The target is a halobacterial output domain-containing protein from Halobaculum, possibly a single domain of it. Its binding site spans a helical face, neighbouring loops and an exposed strand.

Target sequence: MSDGETGDDERGDELSGWSLPPSALVVDRVAAAEGTEPVDLRARLYDVVDPEALDRIVERGAPELTVEFRFNGYRVTVDGDGTVLASDAARE

Starting 74-residue minibinder: MSEEEKKYRKAAELLRDIIKLGEKAAEYEENENIEIEVSPENGVLYLKVESNNIRINFSDEEIEEIVKALEKNQ

Predicted starting complex, target first:
Amino acid sequence: MSDGETGDDERGDELSGWSLPPSALVVDRVAAAEGTEPVDLRARLYDVVDPEALDRIVERGAPELTVEFRFNGYRVTVDGDGTVLASDAARE
Amino acid sequence: MSEEEKKYRKAAELLRDIIKLGEKAAEYEENENIEIEVSPENGVLYLKVESNNIRINFSDEEIEEIVKALEKNQ
């Protein structure tokens, strides 16, 4: 039953703390929220923030550290354990 | 290296990277200034960049060391 061949909705973020750096997960999450490809996002992440600095902060900080910023109309929250959330900023 | 010195060095490195986040964000907003606001009681640091304020929440121990690092830069 739980052999994993029938994935639920794990479209590339199931093991976020293991597979991709935080900055890459941010791009993937926001593109998924937009329903588009990363290359088609209006703004590139590195235009908005320094992705290497973001990665180092999240990876070096305590697990409960979070970074929140706006990117492509979403409020993005990244925490120190590799979880990335993107919510539509207009729905605040 | 003492435990206190290790904590401070970690905080100083985090602060350096936080400043890099703000510098890039300011460049994107075409703003030359970054305003740093810290609320130690809430454990939060804000990088105030015109329309995209970046918020960083810290653990209680981290914010204490971040404040020390900020004071030495100021």

The binder lays its first helix across the helical face and pairs its third strand with the target's. All structures and changes in binding here are computed, with none measured. Each design makes substitutions in the baseline, the best binder so far.

## Design 1: second helix

The substitution p.Glu62Pro replaces a glutamate that rests on target Ala62 and hydrogen-bonds to its backbone. Predicted binding is greatly reduced. No reliable pose emerges; proline cannot supply the same bond and may distort the helix.

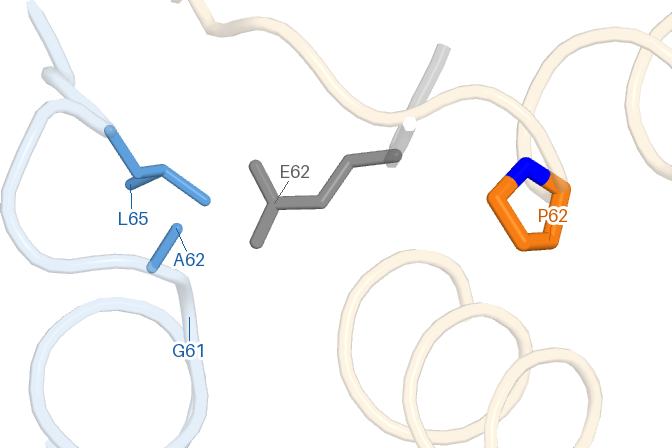
p.Glu62Pro overlaid on the earlier pose, old side chain gray and new orange, with target Gly61, Ala62 and Leu65 in blue. In every panel, a dashed line is a polar contact in that particular model; the discussion ignores those that don't recur across predictions.

## Design 2: strand and helix

Here p.Asn57Thr accompanies p.Ala69Val. Asn57 hydrogen-bonds to target Thr66, including backbone to backbone; Ala69 has no stable contact. Predicted binding is improved, making this the baseline. Thr57 keeps the backbone pairing and Val69 stays off the target. Threonine's preference for strands may help, but neither substitution is isolated.

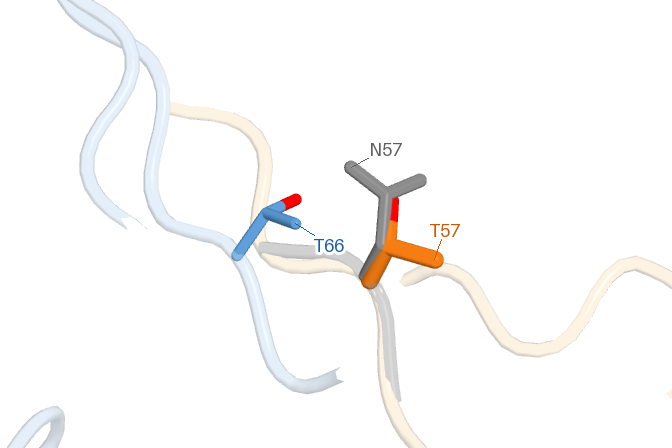
p.Asn57Thr beside target Thr66.

## Design 3: position 25

The substitution p.Ala25Leu enlarges a first-helix residue that only grazes target Val48. Predicted binding is improved, and the leucine is carried forward. Its backbone hydrogen-bonds to that valine, while binder Lys20 gains target Ala53 and binder Asn52 loosens from target Arg70. The larger side chain may seat the helix differently.

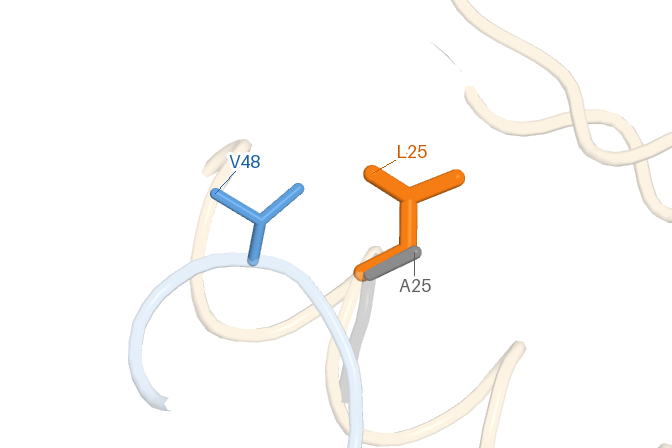
p.Ala25Leu beside target Val48.

## Design 4: position 25 again

With p.Leu25Gly, the residue bonded to target Val48 loses its side chain. Predicted binding is sharply reduced. The bond disappears, and Gly25 merely brushes target Tyr46 and Val49. Glycine's flexibility probably weakens the helix.

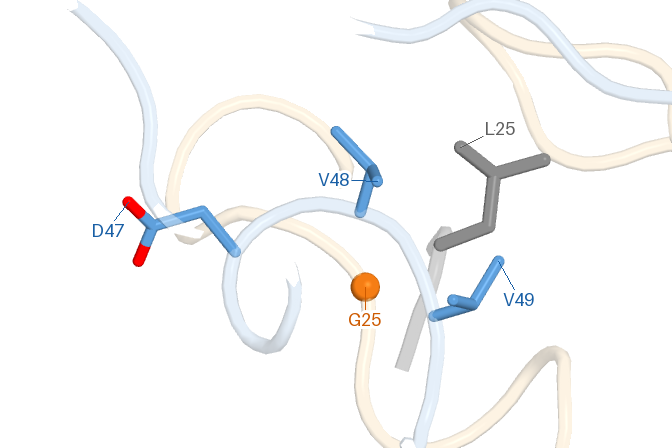
p.Leu25Gly with target Asp47, Val48 and Val49.

## Design 5: positions 10 and 58

This design combines p.Lys10Gln and p.Phe58Arg. Lys10 hydrogen-bonds to the backbone of target Arg60, and Phe58 lies against target Leu65. Predicted binding is greatly reduced. Gln10 disengages; Arg58 still touches the leucine and bonds to the backbone of target Ile57, but nearby packing is lost. Charge in this nonpolar patch may contribute.

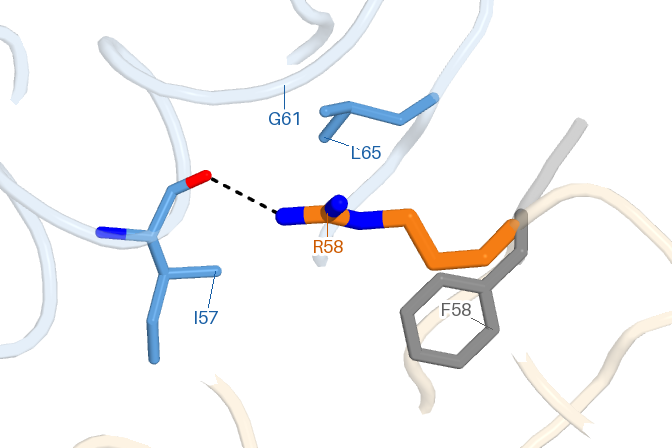
p.Phe58Arg with target Ile57, Gly61 and Leu65.

## Design 6: position 24

The substitution p.Lys24Leu removes a first-helix lysine that hydrogen-bonds to the backbone of target Tyr46 and lies along target Asp47 through Asp50. The result is greatly reduced predicted binding. Leu24 touches only target Val49 and Asp50, probably lacking both the reach and the donor group needed here.

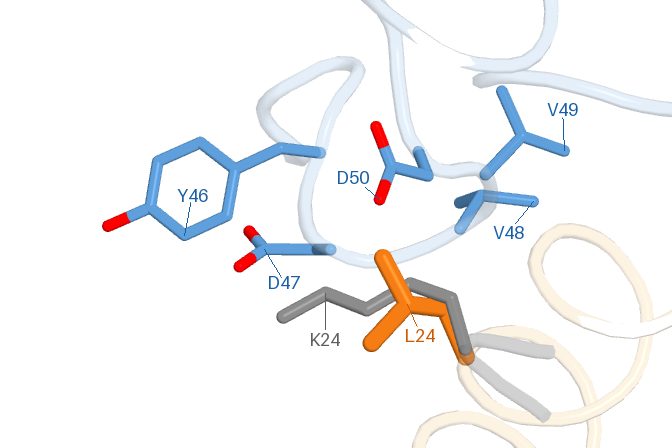
p.Lys24Leu against target Tyr46 through Asp50.

## Design 7: positions 24 and 60

Next, p.Lys24Arg alters the same donor, and p.Asp60Lys a second-helix residue without stable contact. Predicted binding is essentially unchanged, so the baseline stands. Arg24 retains the bond to target Tyr46, suggesting that another long donor can serve. Lys60 stays off the target.

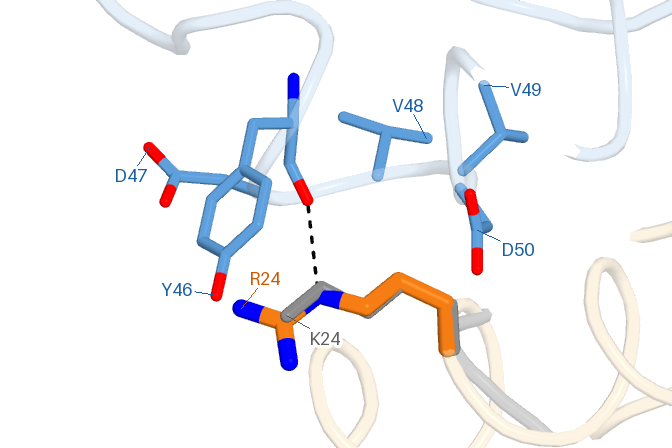
p.Lys24Arg against target Tyr46 through Asp50.

## Design 8: positions 14 and 24

The pair p.Leu14Gln and p.Lys24Glu changes a leucine touching target Ile57 and the lysine bonded to target Tyr46. Predicted binding is sharply reduced. Gln14 loses its contact, while Glu24 lacks the bond and brings negative charge near target Asp50. Either could account for the loss.

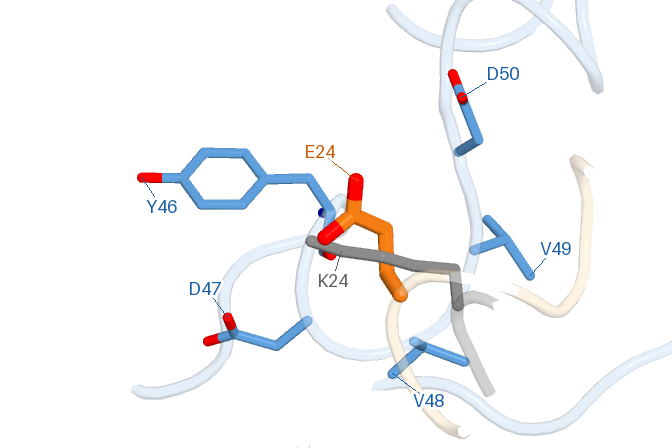
p.Lys24Glu against target Tyr46 through Asp50.

## Design 9: across the interface

This design joins p.Ile18Val, p.Leu25Phe, p.Arg55Tyr and p.Ser59Arg. The original residues meet target Ile57, Val48, Glu68 and Glu64, respectively, with Arg55 forming a salt bridge. Predicted binding is greatly reduced. Each position keeps its partner, but Tyr55 retains only backbone pairing and Phe25 trades its backbone bond for packing. The lost salt bridge is one possible cause among several.

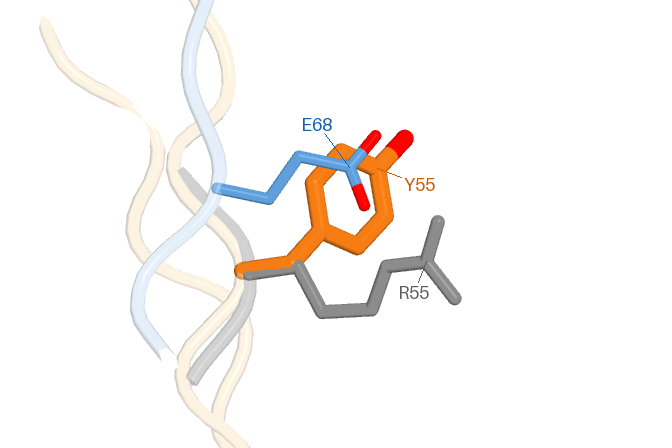
p.Arg55Tyr beside target Glu68.

## Design 10: third strand

Together, p.Ile56His and p.Phe58Val replace residues touching target Leu65, with Ile56 also reaching target Val67. Predicted binding is much reduced. His56 shifts toward target Gly61 and Ala62, Val58 disengages, and binder Arg55 loses its backbone pairing. Weaker hydrophobic packing may unsettle the strand.

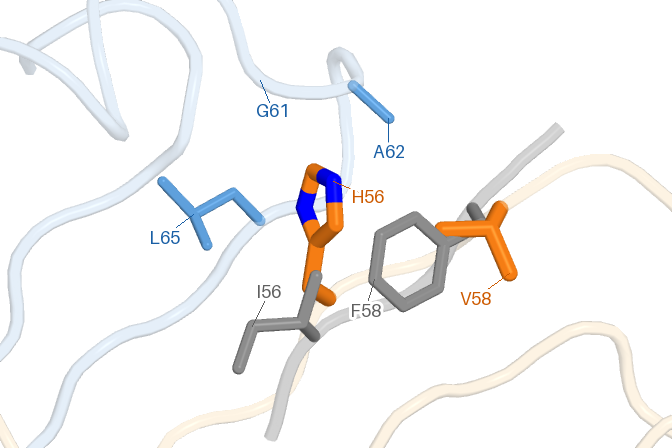
p.Ile56His and p.Phe58Val with target Gly61, Ala62 and Leu65, the old binder overlaid on the new pose.

## Design 11: a ring at position 24

In p.Lys24Phe, an aromatic ring replaces the donor to target Tyr46. Predicted binding is greatly reduced. Phe24 lies against target Tyr46, Val49 and Asp50 without a hydrogen bond, suggesting that packing alone is insufficient.

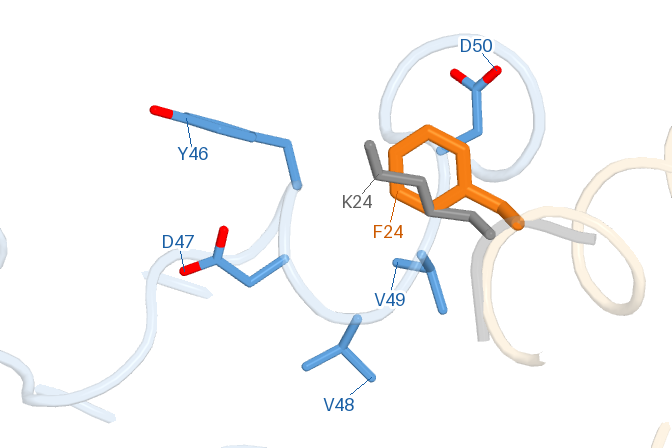
p.Lys24Phe against target Tyr46 through Asp50.

## Design 12: position 52

The substitution p.Asn52Gln lengthens a third-strand residue that skims target Arg70. Predicted binding is about unchanged, and the baseline stays. Gln52 makes equally little contact, as expected of a peripheral position.

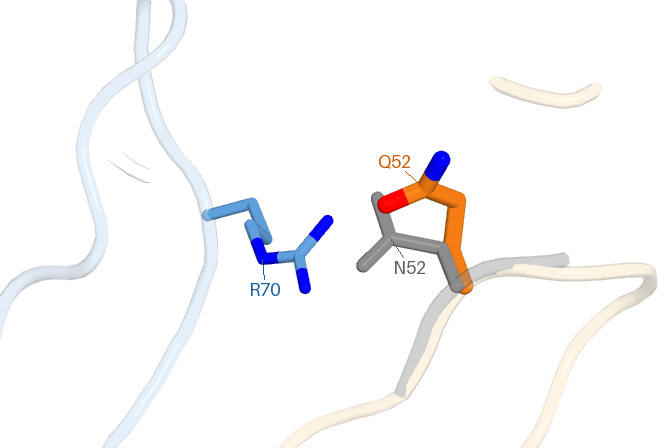
p.Asn52Gln beside target Arg70.

## Design 13: first helix and a loop

Here p.Leu14Lys, p.Lys24Phe, p.Leu25Ala and p.Ser51Ile coincide. The helix residues contact target Ile57, Tyr46 and Val48, respectively; Ser51 has no stable partner. Predicted binding is sharply reduced, and the pose is uncertain. Phe24 is already unfavorable alone, and Ala25 reverses an earlier gain, so the other substitutions cannot be judged.

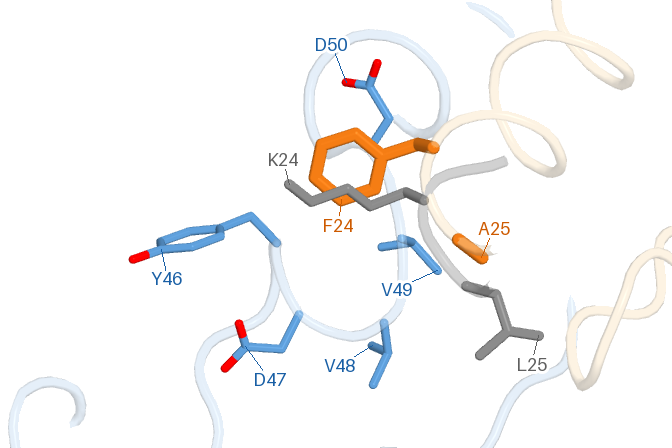
p.Lys24Phe and p.Leu25Ala with target Tyr46 through Asp50.

## Design 14: positions 21 and 28

This design pairs p.Leu21Lys with p.Tyr28Leu. Leu21 nestles among target Asp50, Ala53, Leu54 and Ile57, while Tyr28 covers target Asp47 and Val48. Predicted binding is greatly reduced. No dependable pose results. Burying lysine in a largely nonpolar pocket is a plausible cause, though not an isolated one.

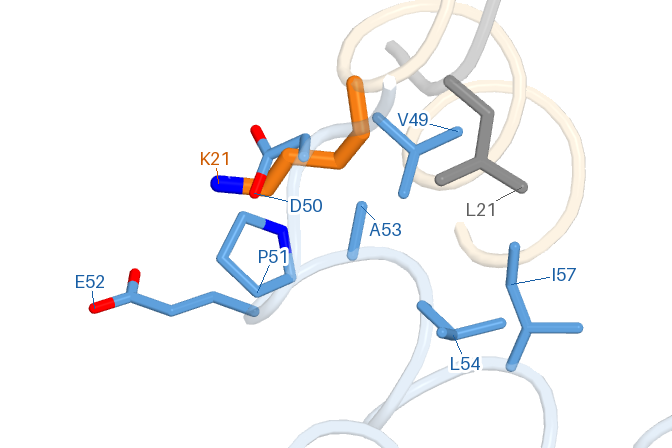
p.Leu21Lys overlaid on the earlier pose, with target Val49 through Leu54 and Ile57.

## Design 15: positions 17 and 24

Now p.Asp17Leu accompanies p.Lys24Arg. Asp17 touches target Ala53 and Ile57 and forms a salt bridge with target Arg56; Lys24 bonds to target Tyr46. Predicted binding is reduced. Arg24 keeps that bond, whereas Leu17 packs without the salt bridge. Since Arg24 appears tolerated in design 7, losing the acid is the likelier cause.

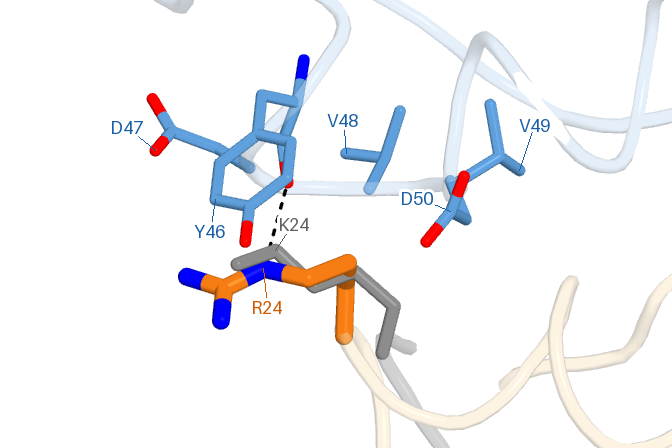
p.Lys24Arg against target Tyr46 through Asp50.

## Design 16: branching at position 24

With p.Lys24Ile, a branched hydrocarbon replaces the lysine bonded to target Tyr46. Predicted binding is reduced. Ile24 touches target Val48, Val49 and Asp50 but cannot donate the bond. Keeping the Val48 contact may explain why it costs less than leucine or phenylalanine.

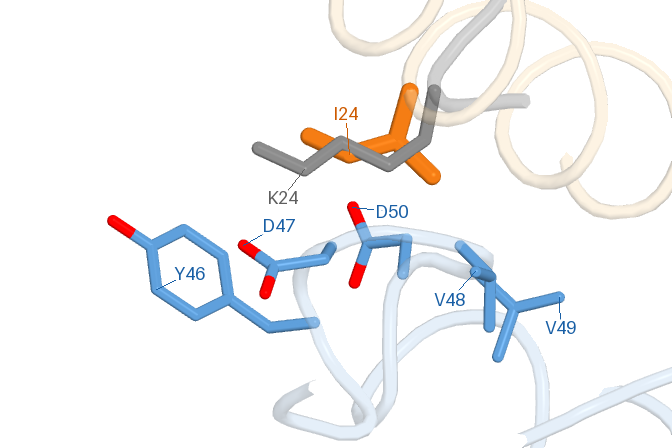
p.Lys24Ile against target Tyr46 through Asp50.

## Design 17: position 62 again

The substitution p.Glu62Pro, now in the current baseline, again removes the glutamate bonded to target Ala62. Predicted binding is reduced. Pro62 makes no stable contact, and binder Ile56 and Thr57 lose interactions with target Leu65 and Thr66, suggesting that the disturbance spreads to the strand.

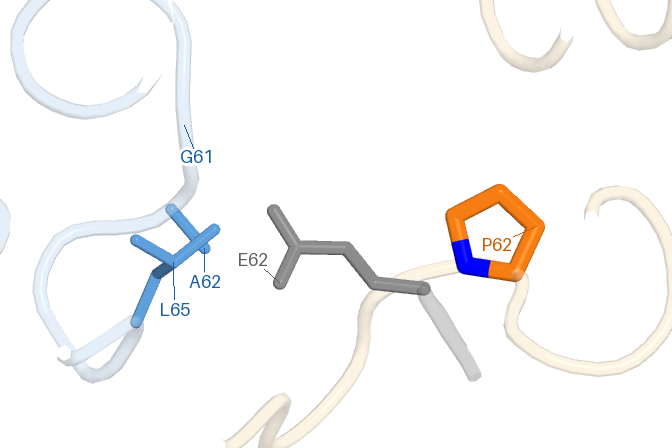
p.Glu62Pro with target Gly61, Ala62 and Leu65.

## Design 18: positions 24 to 34

This design combines p.Lys24Tyr, p.Leu25Phe, p.Tyr28Lys and p.Ile34Leu. Lys24 bonds to target Tyr46, Leu25 to target Val48, and Tyr28 covers target Asp47 and Val48; loop residue Ile34 has no stable contact. Predicted binding is improved, and all are retained. Tyr24 keeps the hydrogen bond, presumably through the hydroxyl that phenylalanine lacks. Lys28 meets the acidic target Asp47, Phe25 only grazes target Val48, and Leu34 stays clear. No single substitution can be credited.

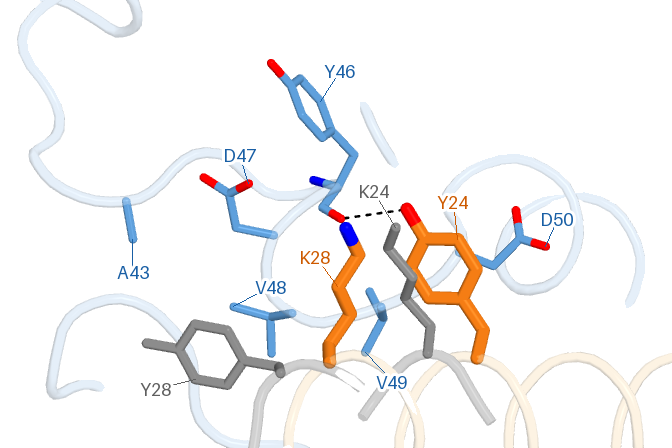
p.Lys24Tyr and p.Tyr28Lys with target Ala43 and Tyr46 through Asp50.

## What the target wants

Design 18 is the best overall, with a confidently modelled interface and predicted binding greatly improved over the start. It carries p.Lys24Tyr, p.Ala25Phe, p.Tyr28Lys, p.Ile34Leu, p.Asn57Thr and p.Ala69Val.

Final sequence: MSEEEKKYRKAAELLRDIIKLGEYFAEKEENENLEIEVSPENGVLYLKVESNNIRITFSDEEIEEIVKVLEKNQ

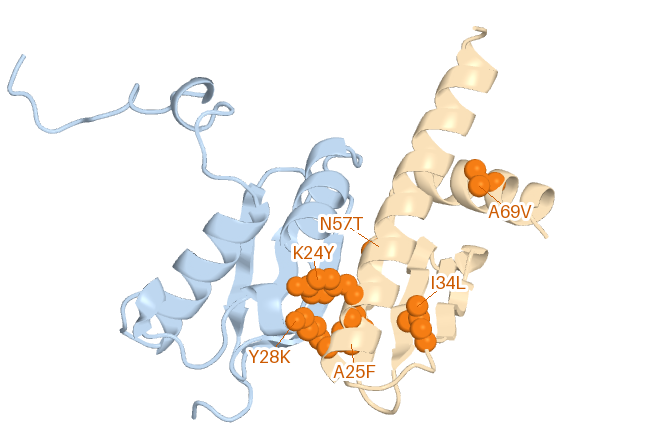
The final complex, target pale blue and binder pale orange, with side chains that differ from the start as orange spheres.

The clearest preference in the predictions is for a long hydrogen-bond donor at binder position 24, reaching the backbone of target Tyr46: lysine, arginine or tyrosine. Position 25 favors leucine over alanine or glycine, and phenylalanine can be accommodated.

With less certainty, because these substitutions come in combinations, the predictions favor hydrophobic binder residues at 14, 18 and 21 around target Ile57, and at 56 and 58 against target Val67 and Leu65. They also favor an acid at 17 facing target Arg56 and Arg60, arginine at 55 facing target Glu68, and strand pairing through 55 and 57.

They disfavor proline at binder position 62, glycine at 25, purely nonpolar or acidic side chains at 24, and polar or charged groups in the hydrophobic patches.